The target was the bacterial regulator of ribonuclease activity B.

Target sequence: MSLDMQEWRAETTAIVNELLADGSNPDLEYDIEHHFACQDFDQLEKAAVDLFKAGFEVTDAEEMELDDGAPIFCFDATIERKLDIETIVADIEKMLPILKKYGVDYDGWGTYFQE

Starting nanobody binder, numbered sequentially: EVQLVESGGGVVQPGGSLRLSCAASGFTFSREVMYWYRQAAGIERELIASINENKIRFYADSVKGRFTISRDNSENTMYLQMNSLRAEDTGLYYCVKGLNGGRKYDPDDLGGHWGQGTLVTVSS

Co-folded model of the target and the binder:
């Protein structure tokens, strides 16, 4: 397992455990939102197309700011999954080659509480 | 237990400045997306700014260029620097912790934890 994947597995474990400890229903499927960022809008849009082809729903890109005020473009890719760590980690692994191809940063994932 | 305690609100003249603080505890602050919301009388709560764990920041158009969100992870504290205040900035300002960085429309963040708010009044 690469060092980056070890970090994303640890983050995914923390997110899932927090949701379950807060009372999220483990039997439901959740819209797992993966967050992406790139300062190059055209490369970001190409990555979004490839993620859509890989089975994710994708949002329009939105302009946000880096810490120094410079613009950065962000979008989300979503997929329905149970709060299952291995399933979510497998999705992250599937996305990495696409992100590397276009130089897009992975900015983590989140979802919403459901009882 | 998650606790979010806002401070720094007050009465200020148009064109003035205020700095709001949110002291956070009961969770791993450095891993969470943190938000500032405001609520004016008779209006739905409005997302005004957010900052994620990588310090990527979002601002509503109504405050862009005037407000700056920041965080100090060593002090578990988020800030909102508000400059060039206008009467329409009057409202109750809430510190909000979302569940793990959801960027979708804010009223749908059912798992979010909200502070009690700090009142900002901008009056001439």
């Amino acid at each position: 397992m690469s060092l980056d994947m070890q970090e994303w597995r640890a983050e995914t474990t923390a997110i899932v455990n927090e949701l379950l400890a807060d009372g999220s229903n483990p039997d439901l499927e959740y819209d797992i939102e993966h967050h992406f960022a790139c300062q190059d809008f055209d490369q970001l849009e190409k990555a979004a197309v490839d993620l859509f082809k890989a089975g994710f729903e994708v949002t329009d890109a939105e302009e946000m700011e880096l810490d120094d005020g410079a613009p950065i473009f962000c979008f989300d890719a979503t997929i329905e999954r149970k709060l299952d760590i291995e399933t979510i980690v497998a999705d992250i692994e599937k996305m990495l080659p696409i992100l590397k191809k276009y130089g897009v940063d992975y900015d983590g994932w989140g979802t919403y509480f459901q009882e | 237990e998650v606790q979010l305690v806002e401070s720094g609100g007050g009465v200020v003249q148009p064109g003035g400045s205020l700095r709001l603080s949110c002291a956070a505890s009961g969770f791993t602050f450095s891993r969470e997306v943190m938000y500032w919301y405001r609520q004016a009388a008779g209006i739905e709560r409005e997302l005004i700014a957010s900052i994620n764990e990588n310090k990527i920041r979002f601002y509503a158009d109504s405050v862009k260029g005037r407000f700056t969100i920041s965080r100090d992870n060593s002090e578990n504290t988020m800030y909102l620097q508000m400059n060039s205040l206008r009467a329409e900035d009057t409202g109750l300002y809430y510190c909000v912790k979302g569940l793990n960085g959801g960027r979708k429309y804010d009223p749908d963040d059912l798992g979010g934890h909200w502070g009690q708010g700090t009142l900002v009044t901008v009056s001439s």

All structures and outcomes below are computed predictions, and none was tested in the laboratory.

## Design 1: R103I/D109F

In silico, R103I/D109F left affinity about unchanged from the parent, here the starting nanobody. In CDR3, R103 had touched target H35 and formed a salt bridge with target D107; isoleucine lay against target M64 instead. F109 kept the aspartate's contact with target Y112. New hydrophobic packing may have offset the lost charge pair, and the parent was retained.

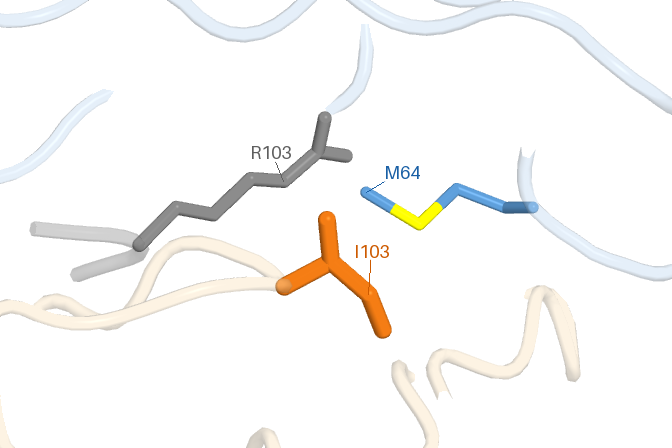
R103I beside target M64, with the old side chain gray, the new one orange and target residues blue. Dashes in these pictures mark polar contacts in a single prediction; the text counts only contacts that most of the models share.

## Design 2: N100F/K104R

The CDR3 mutations N100F/K104R were predicted to make binding neither tighter nor looser. N100 had only grazed the target, whereas phenylalanine rested on L19 of a target helix. R104 preserved the lysine's positive charge, its salt bridge with target E33 and its contact with target Y112. Neither mutation was kept.

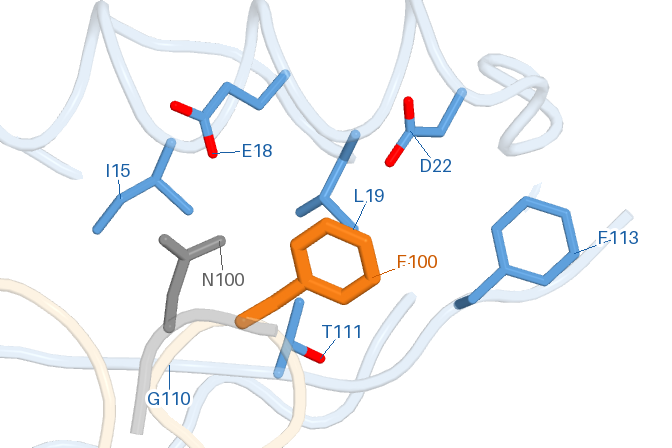
N100F near target I15, E18, L19 and D22.

## Design 3: R57Y/G101Y

In modelled binding, R57Y/G101Y was on par with the parent. In CDR2, Y57 kept the backbone hydrogen bond with target E65 but lost arginine's bonds to the backbone of target L66 and D67. In CDR3, Y101 exchanged glycine's bond to target H35 for bonds to target D22 and T111, plus broader packing. The pose shifted, gains and losses apparently cancelled, and the parent stayed.

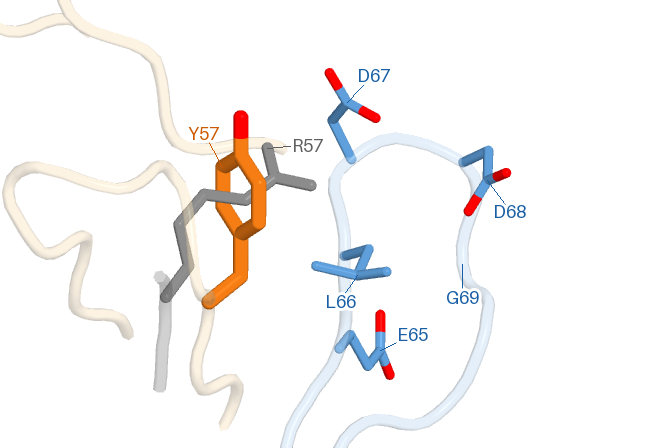
R57Y beside target E65, L66 and D67.

## Design 4: G102H/K104D

Under G102H/K104D, computed affinity hardly moved, and the pair was dropped. Reversing the charge at binder position 104 removed the salt bridge with target E33. Histidine, replacing a CDR3 glycine that made little contact, hydrogen-bonded to that glutamate and lay against target T111 and Y112, perhaps compensating.

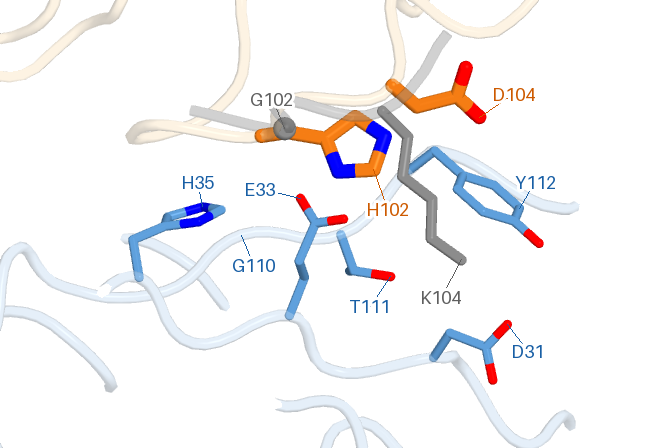
G102H/K104D near target E33, T111 and Y112.

## Design 5: F58R/D106E

The prediction for F58R/D106E was that binding went up. F58 in CDR2 had lacked a stable contact, but arginine reached target M64 and formed a salt bridge with target E62. Binder position 106 in CDR3 made no lasting contact before or after. The pose shifted, moving binder R103 from target H35 and D107 to the helical E11 and I15. Pairing arginine with an acidic strand plausibly helped, although neither mutation was tested alone. This design became the parent.

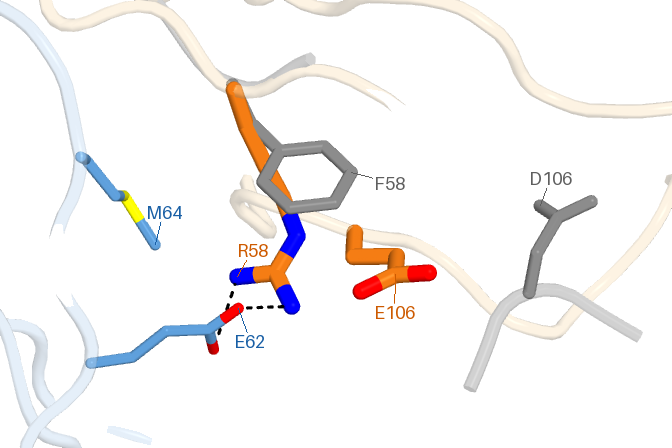
F58R/D106E with target E62 and M64.

## Design 6: N100F

In silico, N100F alone lowered affinity sharply and was rejected. Phenylalanine could not supply the hydrogen bond that N100 now made to target D22, and no reliable pose emerged. Its tolerance in design 2, alongside K104R, suggested that the cost depended on the surrounding sequence and pose.

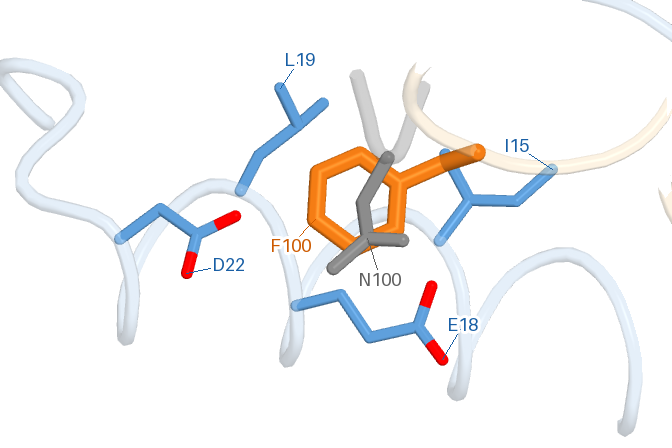
N100F overlaid on the parent's pose, near target E18, L19 and D22.

## Design 7: Y105V

Y105V was predicted to give a far looser binder and was discarded. This CDR3 tyrosine had rested on target H35 and M64 and hydrogen-bonded to target D107. The variant could not be placed with confidence, but valine was probably too short to reach across these strand residues.

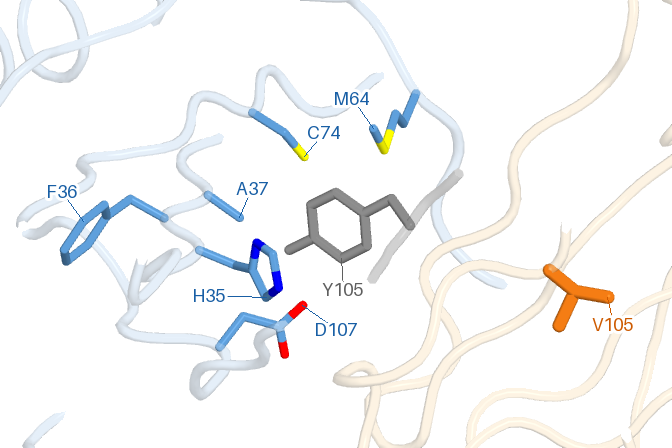
Y105V overlaid on the parent's pose, near target H35, M64 and D107.

## Design 8: G101D/D109R

In expected binding, G101D/D109R was far inferior to the parent, which was retained. Binder G101 had only brushed target I15, and binder D109 had no persistent partner. These sparse contacts did not explain the loss, and the variant's pose was uncertain.

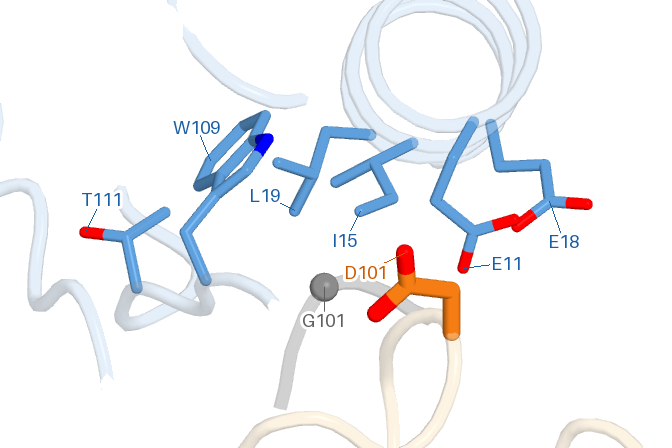
G101D overlaid on the parent's pose, near target E11, I15 and E18.

## Design 9: G101D/D108E

Under G101D/D108E, predicted affinity moved steeply downward, and the parent stood. D108 in CDR3 had touched target Y112; the variant had no dependable pose. G101D, shared with design 8, was the natural suspect because it put negative charge near an acidic target helix, but it was never isolated.

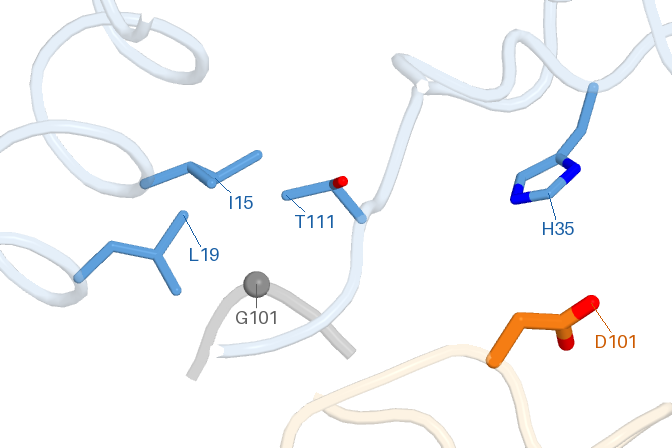
G101D overlaid on the parent's pose, near target I15, L19 and H35.

## Design 10: N100P

For N100P, computed binding was down, and the mutation was set aside. Proline touched target I15 and E18 but gave up the hydrogen bond to target D22. Binder R103 also lost its salt bridges with target E11 and E18, suggesting that the rigid residue had rearranged the loop.

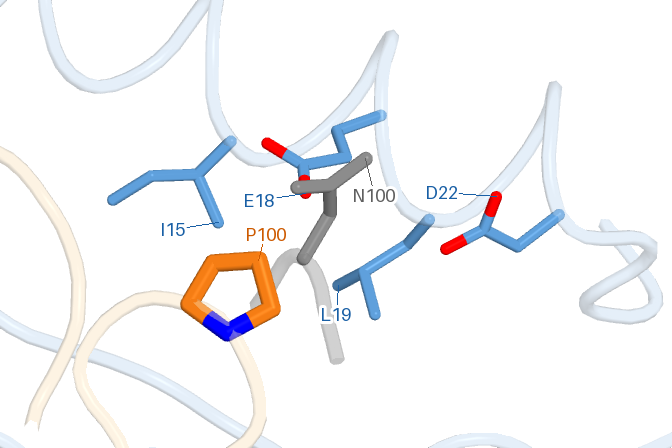
N100P near target I15, E18 and D22.

## Design 11: K55V/D109F

In silico, K55V/D109F greatly lowered affinity and was not adopted. K55 in CDR2 had lain against target D67, while binder D109 had no steady partner. D109F had been tolerated in design 1, but on another parent, and without a trustworthy pose neither mutation could be singled out.

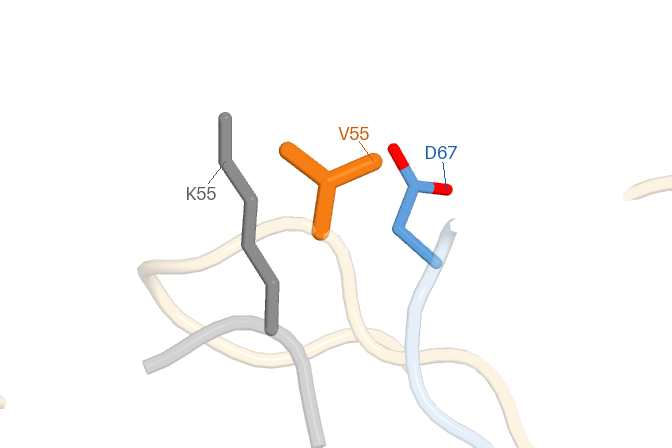
K55V beside target D67.

## Design 12: R31M

R31M was predicted to make the binder much looser and was rejected. This CDR1 arginine had only skimmed target E11 and A14, and the variant gave no credible pose. Direct contacts explained little, though losing a positive charge near the acidic helix may have mattered.

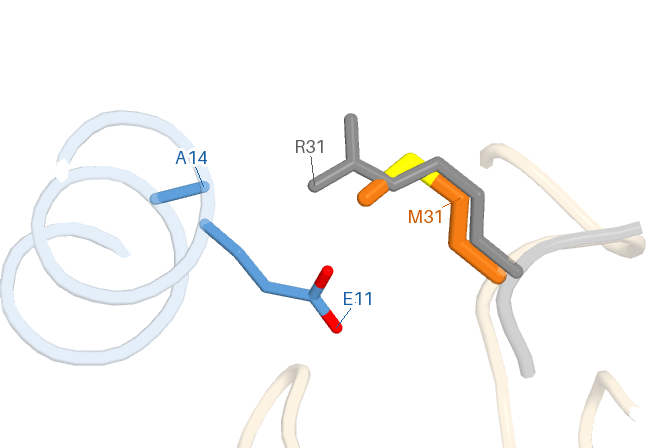
R31M near target E11 and A14.

## Design 13: Y105W/G111R

In modelled binding, Y105W/G111R was far superior to the parent. Tryptophan kept the contacts with target H35 and M64 while losing tyrosine's bond to target D107. R111 in CDR3 lightly touched target F113 and E115, where glycine had made no stable contact, and binder E106 gained a backbone bond to target Y112. A benefit from the larger ring would fit the valine result, but the arginine could also have contributed. Both were carried forward.

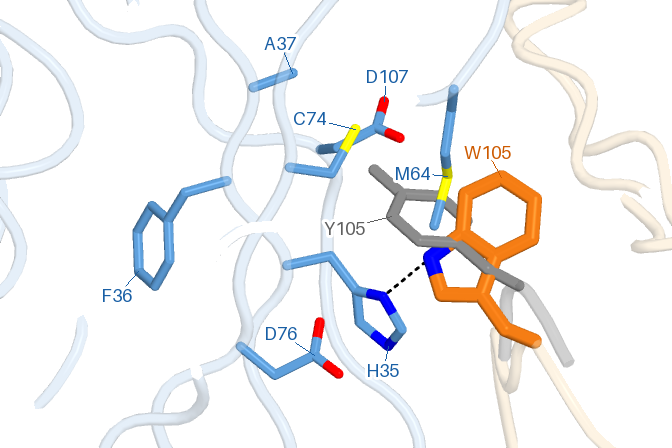
Y105W near target H35, A37, M64 and D107.

## Design 14: R103P

Under R103P, computed affinity fell markedly, so arginine was retained. It had formed a salt bridge with target E11 and hydrogen bonds to target H35 and D107; proline instead lay against target Y112. Since isoleucine had been tolerated in design 1, the loss might reflect proline's constrained backbone or a greater role for arginine in the shifted pose.

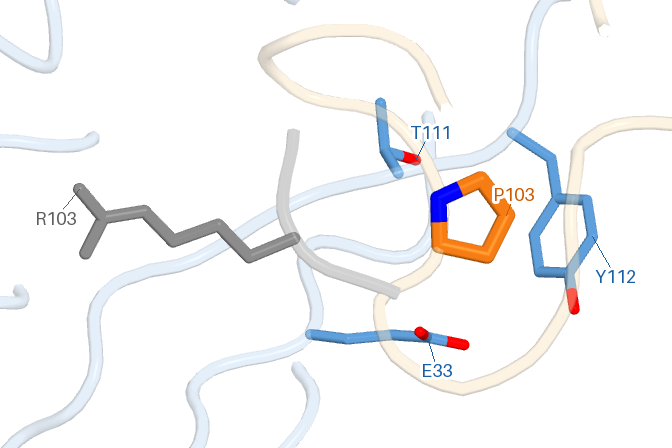
R103P near target E33, T111 and Y112.

## Design 15: K55G

The prediction for K55G was essentially flat binding, and the parent stayed. Glycine gave up most of the lysine's contact with target D67, which therefore seemed dispensable. Loss of lysine alone was thus unlikely to explain design 11.

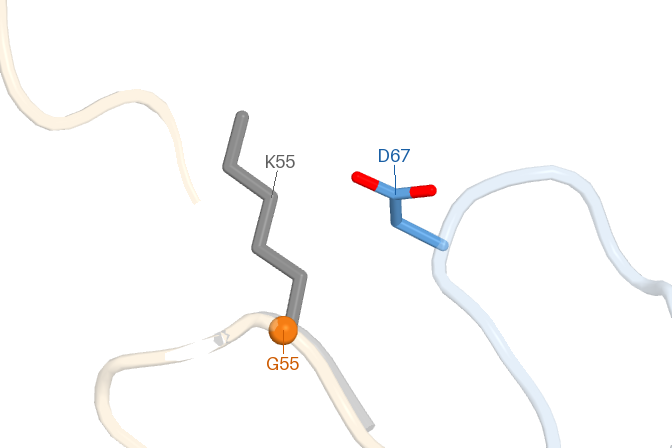
K55G beside target D67.

## Design 16: G102E

In silico, G102E raised affinity and was kept. Where glycine had made only glancing contacts, glutamate packed against target T111 and Y112, paired backbone to backbone with T111, and hydrogen-bonded to the backbone of target F113. These uncharged loop partners may explain why an acidic residue suited an otherwise acidic target.

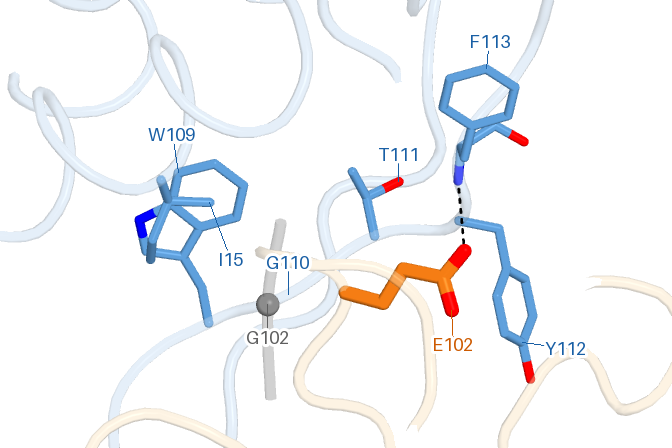
G102E near target T111, Y112 and F113.

## The resulting binder

Design 16, carrying F58R/G102E/Y105W/D106E/G111R, was the best overall, with a confidently modelled interface and far better predicted binding than the start.

Final sequence: EVQLVESGGGVVQPGGSLRLSCAASGFTFSREVMYWYRQAAGIERELIASINENKIRRYADSVKGRFTISRDNSENTMYLQMNSLRAEDTGLYYCVKGLNGERKWEPDDLRGHWGQGTLVTVSS

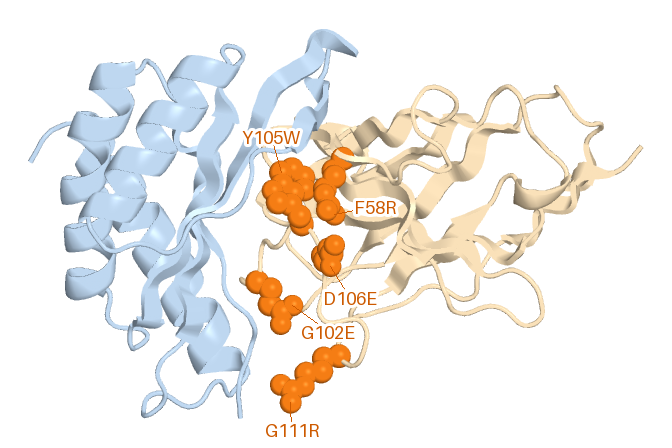
The final complex, with the target pale blue, the binder pale orange and mutated side chains as orange spheres.

The predictions favored positive side chains facing the target's glutamates: binder R58 with target E62, R57 with E65, K104 with E33, R31 with E18, and R103 with E11 and E18. They also favored a large aromatic at binder position 105 against target M64, and a residue at 102 able to pack and hydrogen-bond along the target's T111 to F113 loop. Binder N52 and N54 bonded to target D107 but were never varied.

They argued against a small side chain at binder position 105, proline at 100 or 103, methionine at 31, phenylalanine at 100 in the shifted pose and, less certainly, aspartate at 101. Additional contacts alone did not ensure better predicted binding, and a mutation tolerated in one parent could be costly in another.